Client: The target is the hydrogenase maturation factor HoxQ from Rhodovulum sp. P5, possibly just one domain: MVLSLLAELARHLDHLALTGEPAAIDLRSLPITPQGRERLEATLGRGEVTATIQSGGRSEVAETAYPGLWWVRHLGAGDRLLTERLEIATVPEALAAAPADIAAASARLAATLNALSEGEETHVTS

My starting antibody Fv, numbered sequentially along each chain, is: VH: EVQLVQSGAEVKKPGASVKVSCKASGFFFTSGYTHWVRQRPGQGLEWIGWIDSSDGETMFDPKFQGKARITVDASISTAYLELSRLRSDDTAVYYCSRSLLAYWGQGTLVTVSS VL: AVVMTQTPLSLPVTLGQPASISCKSSQSLEDGDDPAILNWFQQRPGQSPKRLIYLVSNRSSGVPDRFSGSGSGTDFTLKISRVEAEDLGVYYCWQGLNDQGTFGQGTKLEIK

A model of the two together, with the target as the first chain:
């Protein structure tokens, strides 16, 4: 299991390098044993980047020793593991702002700026 | 930087219990196993067991079954080793380790004497 | 339970010469096509153990290339191509088959 998984990860990483196409492997859907998971983690090692995201739960992201290859975990109530995946991407999806969210934030910031400018005009009496 | 920092030395009487902590920093605590290892004075390393931080499942060397209890508090990235019914031959340095024993804590001396 | 037997238990060496430490398991550590969980450690006096080799033959980060691991089945070897003063200490093998763990007895590397 572990060697075949590493071979698949190597193919995805090569594809990312050549085309920019990301991929992911859902570890919870695989019949990986606790030992297999320990072997995989030891082989992939650690990089420099970690992140924690609080959004309706807790997501944890850790770079492996291979740039472009990431551990991503989502935890529920009581820190119960809900999902665990390996992402092959320049930046993991969990860290990227969605285009729709960016567009909404742009509109909100413009509205805030307009309100502050209008309020400043009415508050500036001196 | 990856670090495992253990709680300080303990002195206990026979029959007591002790709980040693191992706080992880600089890495992803909720993924992987925390191992516990014992070293009695002048002796070799003895593997006690591990805990999977993701679900709390544990595995022990049979000689520590019922003697040792391993737990985690993921909210503070900390694993614990609890030893019960201490005897003088439980005097040892206790280490935590992670990532297939790649990273080691500094060790915690537990001394059991009357 | 898997028993790990290290030989020799004491290894006097001359600086600059090679050294070899053997570890034998009571049963095969093979686990299908996956690498055996067989690691080597060095412990200097007063220090925590340091992992040298993992999964039989992979050097841990920062470990000099004079250290190498090899083996299969029940027989595993740690080699030091040229012993340096900083290599003194006790060496242990460890296996992790079937979610269990066992250390060997240790080999004390010391200067003749």
């Amino acid at each position: 299991m572990v060697l075949s998984l590493l071979a698949e990860l190597a193919r995805h990483l090569d594809h990312l390098a050549l085309t920019g196409e990301p991929a992911a492997i859902d570890l919870r859907s695989l019949p990986i044993t606790p030992q297999g998971r320990e072997r995989l983690e030891a082989t992939l090692g650690r990089g420099e980047v970690t992140a924690t995201i609080q959004s309706g739960g807790r997501s944890e992201v850790a770079e492996t020793a291979y740039p472009g290859l990431w551990w991503v975990r989502h935890l529920g109530a009581g820190d119960r593991l809900l999902t665990e995946r390996l992402e092959i991407a320049t930046v993991p999806e969990a860290l990227a702002a969605a285009p729709a969210d960016i567009a909404a934030a742009s509109a909100r910031l413009a509205a805030t700026l307009n309100a502050l400018s209008e309020g400043e005009e009415t508050h500036v009496t001196s | 930087e990856v670090q495992l920092v253990q709680s300080g030395a303990e002195v206990k009487k026979p029959g007591a219990s002790v709980k040693v902590s191992c706080k992880a920093s600089g890495f992803f605590f909720t993924s992987g196993y925390t191992h516990w290892v014992r070293q009695r004075p002048g002796q070799g390393l003895e593997w006690i067991g591990w805990i999977d931080s993701s679900d709390g499942e544990t595995m022990f060397d049979p000689k520590f079954q019922g003697k040792a209890r391993i737990t985690v508090d993921a909210s503070i990235s900390t694993a614990y080793l609890e030893l019960s019914r201490l005897r003088s031959d439980d005097t040892a340095v206790y280490y935590c380790s992670r990532s297939l024993l790649a990273y080691w804590g500094q060790g915690t001396l537990v001394t059991v004497s009357s | 339970a898997v028993v790990m037997t290290q030989t020799p238990l004491s290894l006097p060496v001359t600086l600059g010469q090679p050294a070899s430490i053997s570890c034998k398991s009571s049963q095969s550590l093979e686990d299908g096509d996956d690498p055996a969980i067989l690691n080597w450690f060095q412990q200097r006096p007063g220090q925590s153990p340091k992992r040298l080799i993992y999964l039989v033959s992979n050097r841990s980060s920062g470990v000099p290339d004079r250290f190498s691991g090899s083996g299969s089945g029940t027989d595993f070897t740690l080699k030091i191509s040229r012993v340096e003063a900083e290599d003194l200490g006790v060496y242990y093998c460890w296996q992790g088959l079937n979610d269990q763990g066992t250390f060997g007895q240790g080999t004390k590397l010391e200067i003749k």

Where does it sit?

Consultant: Against the target's helical stretch from Pro34 to Thr43, its N-terminus, and strands bearing Glu60, Trp71 and Arg73. All structures and binding effects here are a prediction model's presumably reasonable guesses, not measurements.

Client: What does proline in place of heavy-chain Gly32, in CDR-H1, do?

Consultant: It is predicted to boost binding and becomes the running best. Glycine only grazes the target's Glu41, and proline makes no lasting contact. Nearby, heavy-chain Phe29 gains packing against the target's Glu60 and Val61, while heavy-chain Thr30 loses Glu60. Proline may stiffen the loop in a useful shape.

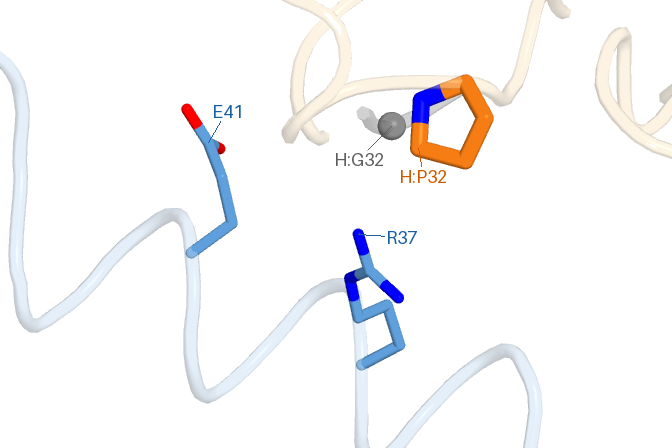
Proline in place of heavy-chain Gly32 near target Arg37 and Glu41, with the old side chain gray, the new orange and target residues blue. Dashes in these pictures mark polar contacts in a single prediction; a bond that most other predictions lack is treated as absent in the text.

Client: And proline in place of heavy-chain Thr30, in the same loop?

Consultant: That mutant ranks worse. Both residues rest against the target's Trp71, and proline adds a backbone hydrogen bond to its Arg37. Heavy-chain Tyr33 loses its packing there, possibly offsetting the gain.

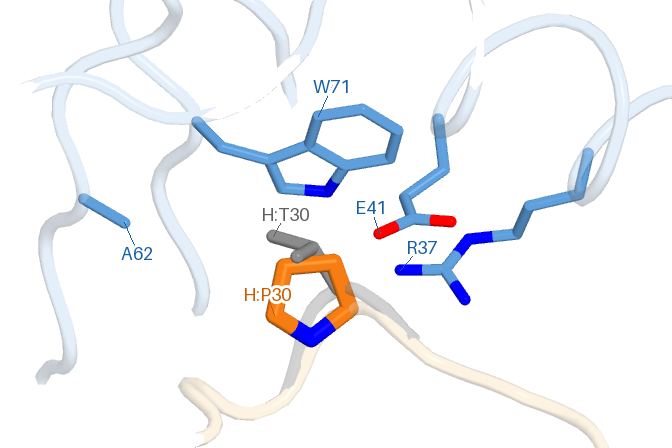
Proline in place of heavy-chain Thr30, with target Arg37 and Trp71.

Client: How about tyrosine in place of light-chain Gly96, in CDR-L3?

Consultant: The predicted effect is positive, so this replacement is carried forward. Glycine's backbone hydrogen bond to the target's Gln35 gives way to side-chain packing, and light-chain Asp31 and Asn98 gain hydrogen bonds to that glutamine. The ring probably fills space that glycine leaves empty.

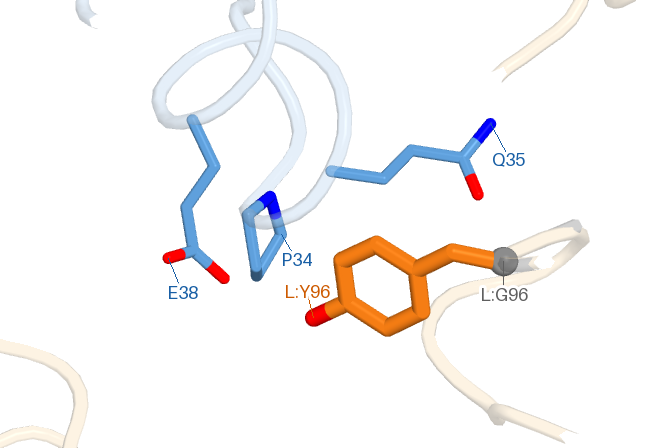
Tyrosine in place of light-chain Gly96, with target Pro34, Gln35 and Glu38.

Client: Aspartate in place of heavy-chain Leu100, in CDR-H3?

Consultant: It is predicted to weaken binding sharply. Leucine lies against the target's Glu38 and hydrogen-bonds to it through the backbone, whereas the mutant cannot be placed reliably. Losing that packing while bringing two negative charges together is a likely cause.

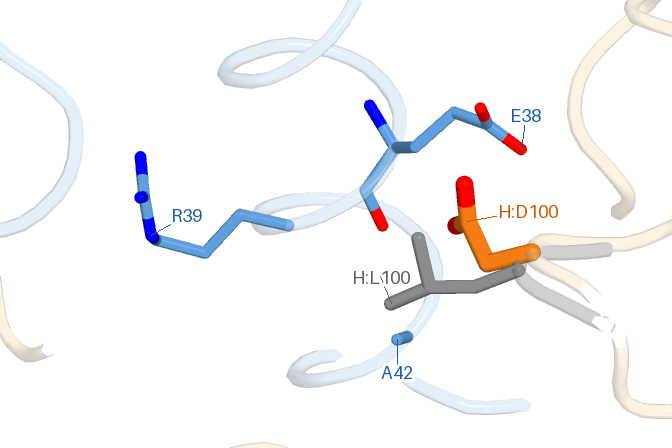
Aspartate in place of heavy-chain Leu100, overlaid on the earlier pose, with target Glu38, Arg39 and Ala42.

Client: What about phenylalanine in place of light-chain Tyr96?

Consultant: It is less likely to bind, by the model. Either ring packs against the target's Gln35. The hydroxyl appears to matter, though the contacts don't show why.

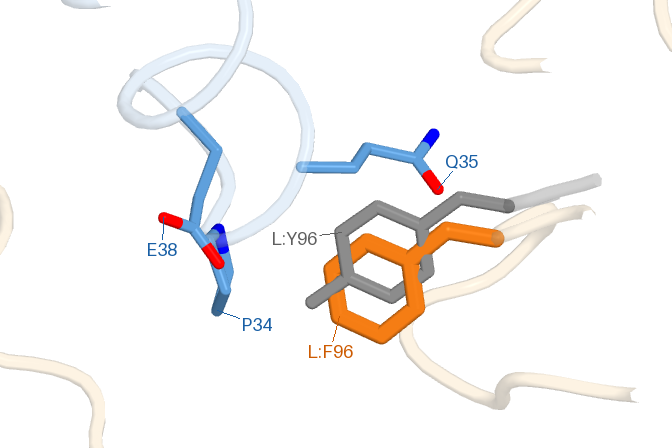
Phenylalanine in place of light-chain Tyr96, with target Pro34, Gln35 and Glu38.

Client: Tyrosine in place of light-chain Ile37, in CDR-L1?

Consultant: This ranks far worse. Isoleucine nestles against the target's Gln35 and Arg39, and with tyrosine no trustworthy arrangement emerges. The ring may be too bulky for that space.

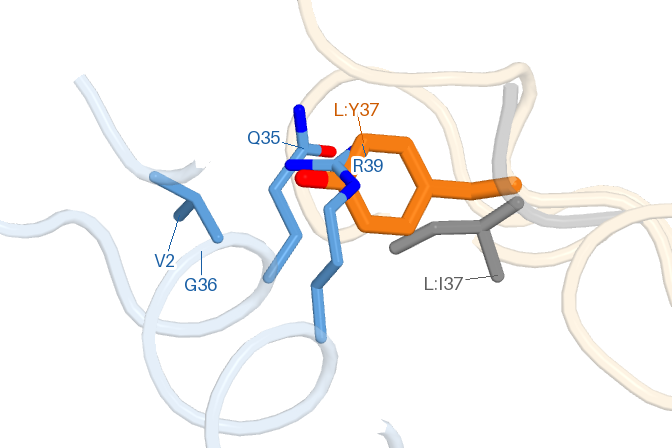
Tyrosine in place of light-chain Ile37, overlaid on the earlier pose, with target Gln35 and Arg39.

Client: Lysine in place of heavy-chain Tyr33, in CDR-H1?

Consultant: It is predicted to diminish binding. Tyrosine spans the target's Pro34, Arg37 and Glu38, while lysine reaches only Glu38, forming a salt bridge. Heavy-chain His35 and Leu100 also lose their hydrogen bonds to that glutamate. The charge pair seems a poor trade for a broad ring and those bonds.

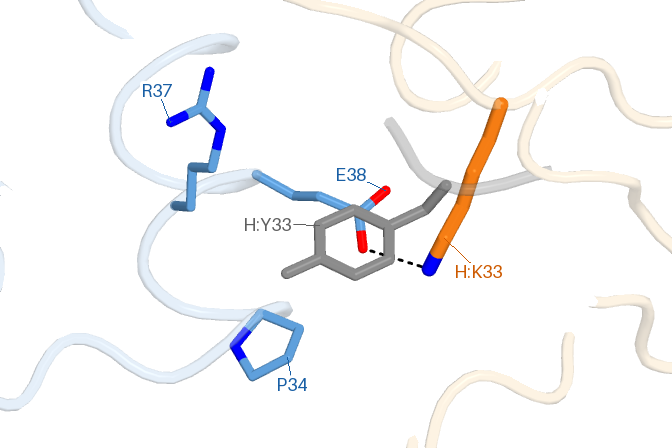
Lysine in place of heavy-chain Tyr33, with target Pro34, Arg37 and Glu38.

Client: And aspartate in place of light-chain Ile37?

Consultant: The predicted effect is negative. Aspartate forms a salt bridge with the target's Arg39 but gives up isoleucine's contact with Gln35, and light-chain Pro35 loses its backbone hydrogen bond to the arginine. Together with the tyrosine mutant, this suggests the spot suits a medium-sized nonpolar side chain.

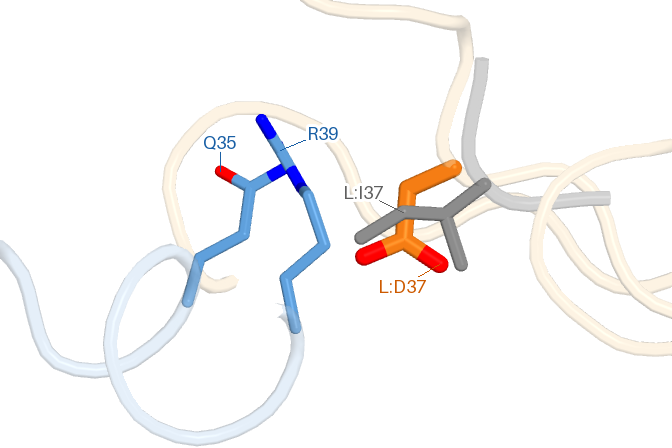
Aspartate in place of light-chain Ile37, with target Gln35 and Arg39.

Client: What happens with aspartate in place of light-chain Tyr54, in the framework?

Consultant: Binding is predicted to weaken greatly. Tyrosine covers the target's Ala42, which the shorter aspartate hardly reaches. An alanine methyl offers a charge no partner, so the ring's nonpolar surface is probably what is missed.

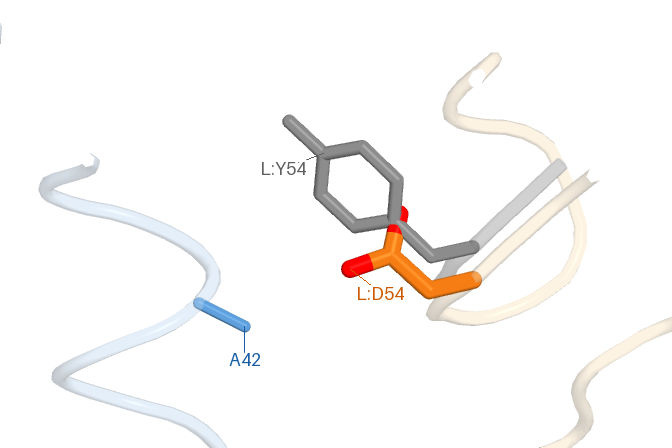
Aspartate in place of light-chain Tyr54, with target Ala42.

Client: Aspartate in place of heavy-chain Ser54, in CDR-H2?

Consultant: This mutant is more likely to bind, by the model, and becomes the running best. Serine has no consistent partner, whereas aspartate forms a salt bridge with the target's Arg73. It plausibly helps because the charge pair costs no existing contact.

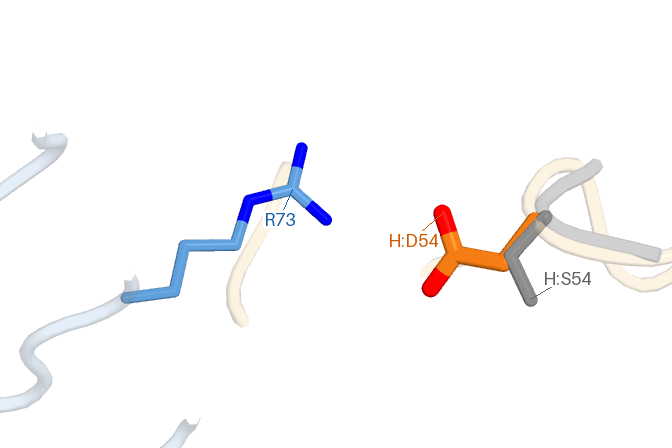
Aspartate in place of heavy-chain Ser54, with target Arg73.

Client: On this background, what about proline in place of heavy-chain Thr30?

Consultant: It ranks about the same, so threonine stays. Proline again keeps the contact with the target's Trp71 and adds a backbone hydrogen bond to Arg37, now without dislodging heavy-chain Tyr33. Its earlier penalty may depend on the surrounding residues.

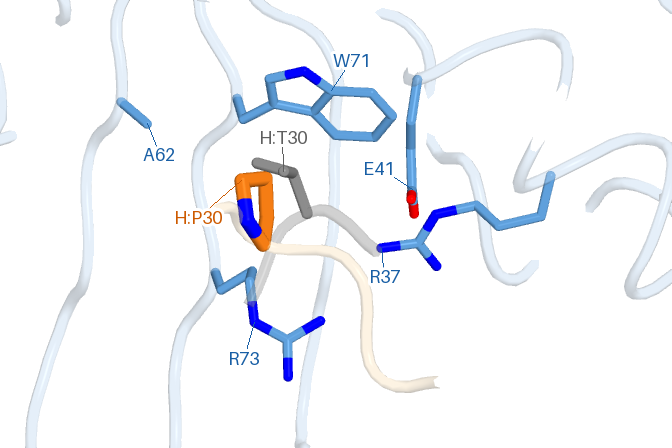
Proline in place of heavy-chain Thr30, with target Arg37, Trp71 and Arg73.

Client: Suppose glycine goes back in place of light-chain Tyr96?

Consultant: That is predicted to diminish binding substantially. In the running best, tyrosine packs against both Gln35 and Glu38 of the target, while glycine offers just a backbone hydrogen bond to Gln35. This supports the idea that the ring fills a gap.

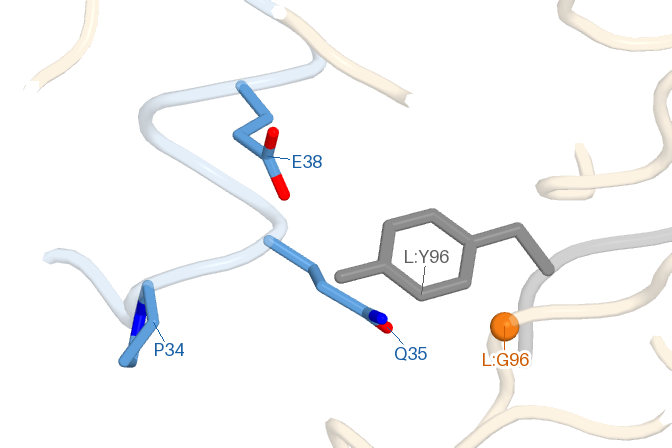
Glycine in place of light-chain Tyr96, with target Pro34, Gln35 and Glu38.

Client: Tryptophan in place of heavy-chain Tyr103, in CDR-H3?

Consultant: The predicted effect is neutral, and tyrosine stays. It merely brushes the target's Arg46, and tryptophan finds no regular partner. Heavy-chain Phe29 loses some strand contacts and Thr30 gains a hydrogen bond to the target's Glu41, changes that may cancel.

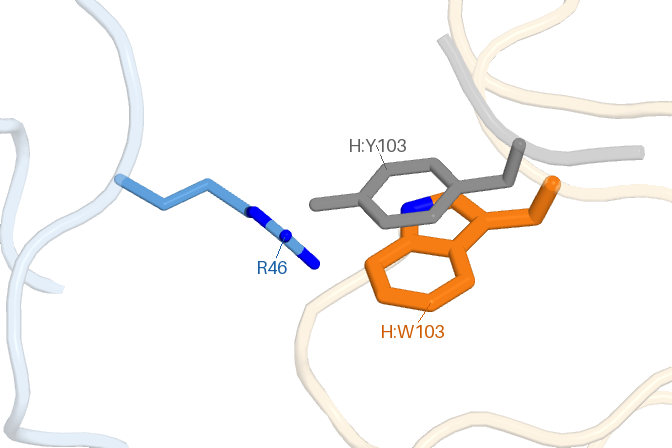
Tryptophan in place of heavy-chain Tyr103, with target Arg46.

Client: Serine in place of heavy-chain Thr30?

Consultant: Predicted binding is essentially unchanged, so the running best stands. Serine drops threonine's packing against the target's Trp71 and only skims Glu41, suggesting that this packing contributes little.

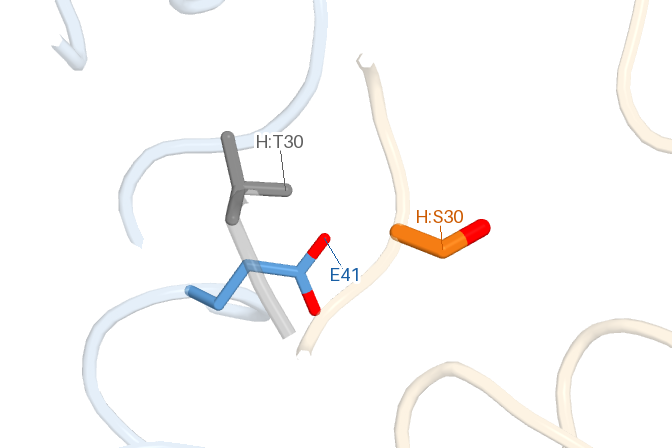
Serine in place of heavy-chain Thr30, with the old binder overlaid on the new pose, near target Glu41.

Client: Methionine in place of light-chain Asp99, in CDR-L3?

Consultant: The mutant ranks worse. Both residues touch the target's Pro34 and Gln35, but the hydrogen bonds to Gln35 disappear, including one to its backbone. Heavy-chain Tyr33, His35 and Trp50 also lose contacts along that helix. A short polar side chain seems to anchor it better.

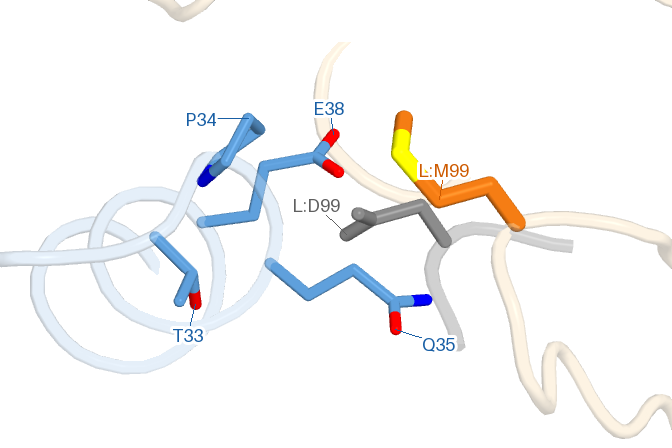
Methionine in place of light-chain Asp99, with target Pro34, Gln35 and Glu38.

Client: Which design comes out best overall?

Consultant: The one carrying heavy-chain Pro32 and Asp54 with light-chain Tyr96. It ranks far better than the start, with a confidently predicted interface. Its sequence is: VH: EVQLVQSGAEVKKPGASVKVSCKASGFFFTSPYTHWVRQRPGQGLEWIGWIDSDDGETMFDPKFQGKARITVDASISTAYLELSRLRSDDTAVYYCSRSLLAYWGQGTLVTVSS VL: AVVMTQTPLSLPVTLGQPASISCKSSQSLEDGDDPAILNWFQQRPGQSPKRLIYLVSNRSSGVPDRFSGSGSGTDFTLKISRVEAEDLGVYYCWQYLNDQGTFGQGTKLEIK

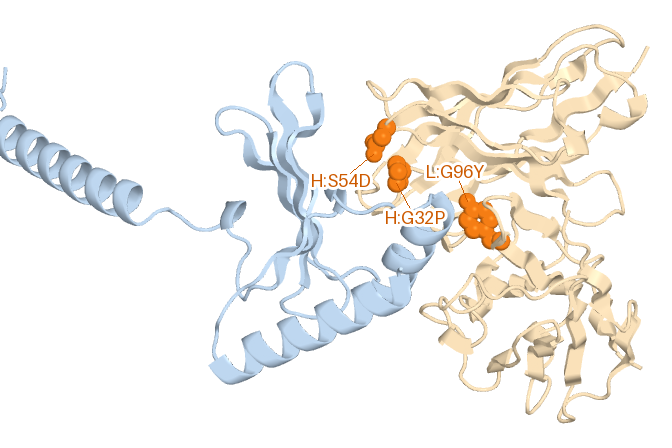
The final complex, with the target pale blue, the binder pale orange and side chains differing from the start as orange spheres.

Client: So what does this target want from a binder?

Consultant: The predictions favor close packing along its helix from Pro34 to Ala42. That means tyrosines at heavy-chain 33 and light-chain 54 and 96, and medium-sized nonpolar residues at heavy-chain Leu100 and light-chain Ile37. They also favor light-chain Asp99 hydrogen-bonding to the target's Gln35, heavy-chain Asp54 pairing with its Arg73, and heavy-chain Pro32 apparently shaping CDR-H1. Heavy-chain Phe29 covers the target's strands and light-chain Asp34 holds its N-terminus and Arg39, though neither is varied here. Heavy-chain 30 and 103 look more tolerant.

Avoid a negative charge at heavy-chain 100, a bulky ring at light-chain 37, and losing the ring or hydroxyl at light-chain 96. Trading a well-packed side chain for a charged one is disfavored too, even when a salt bridge forms.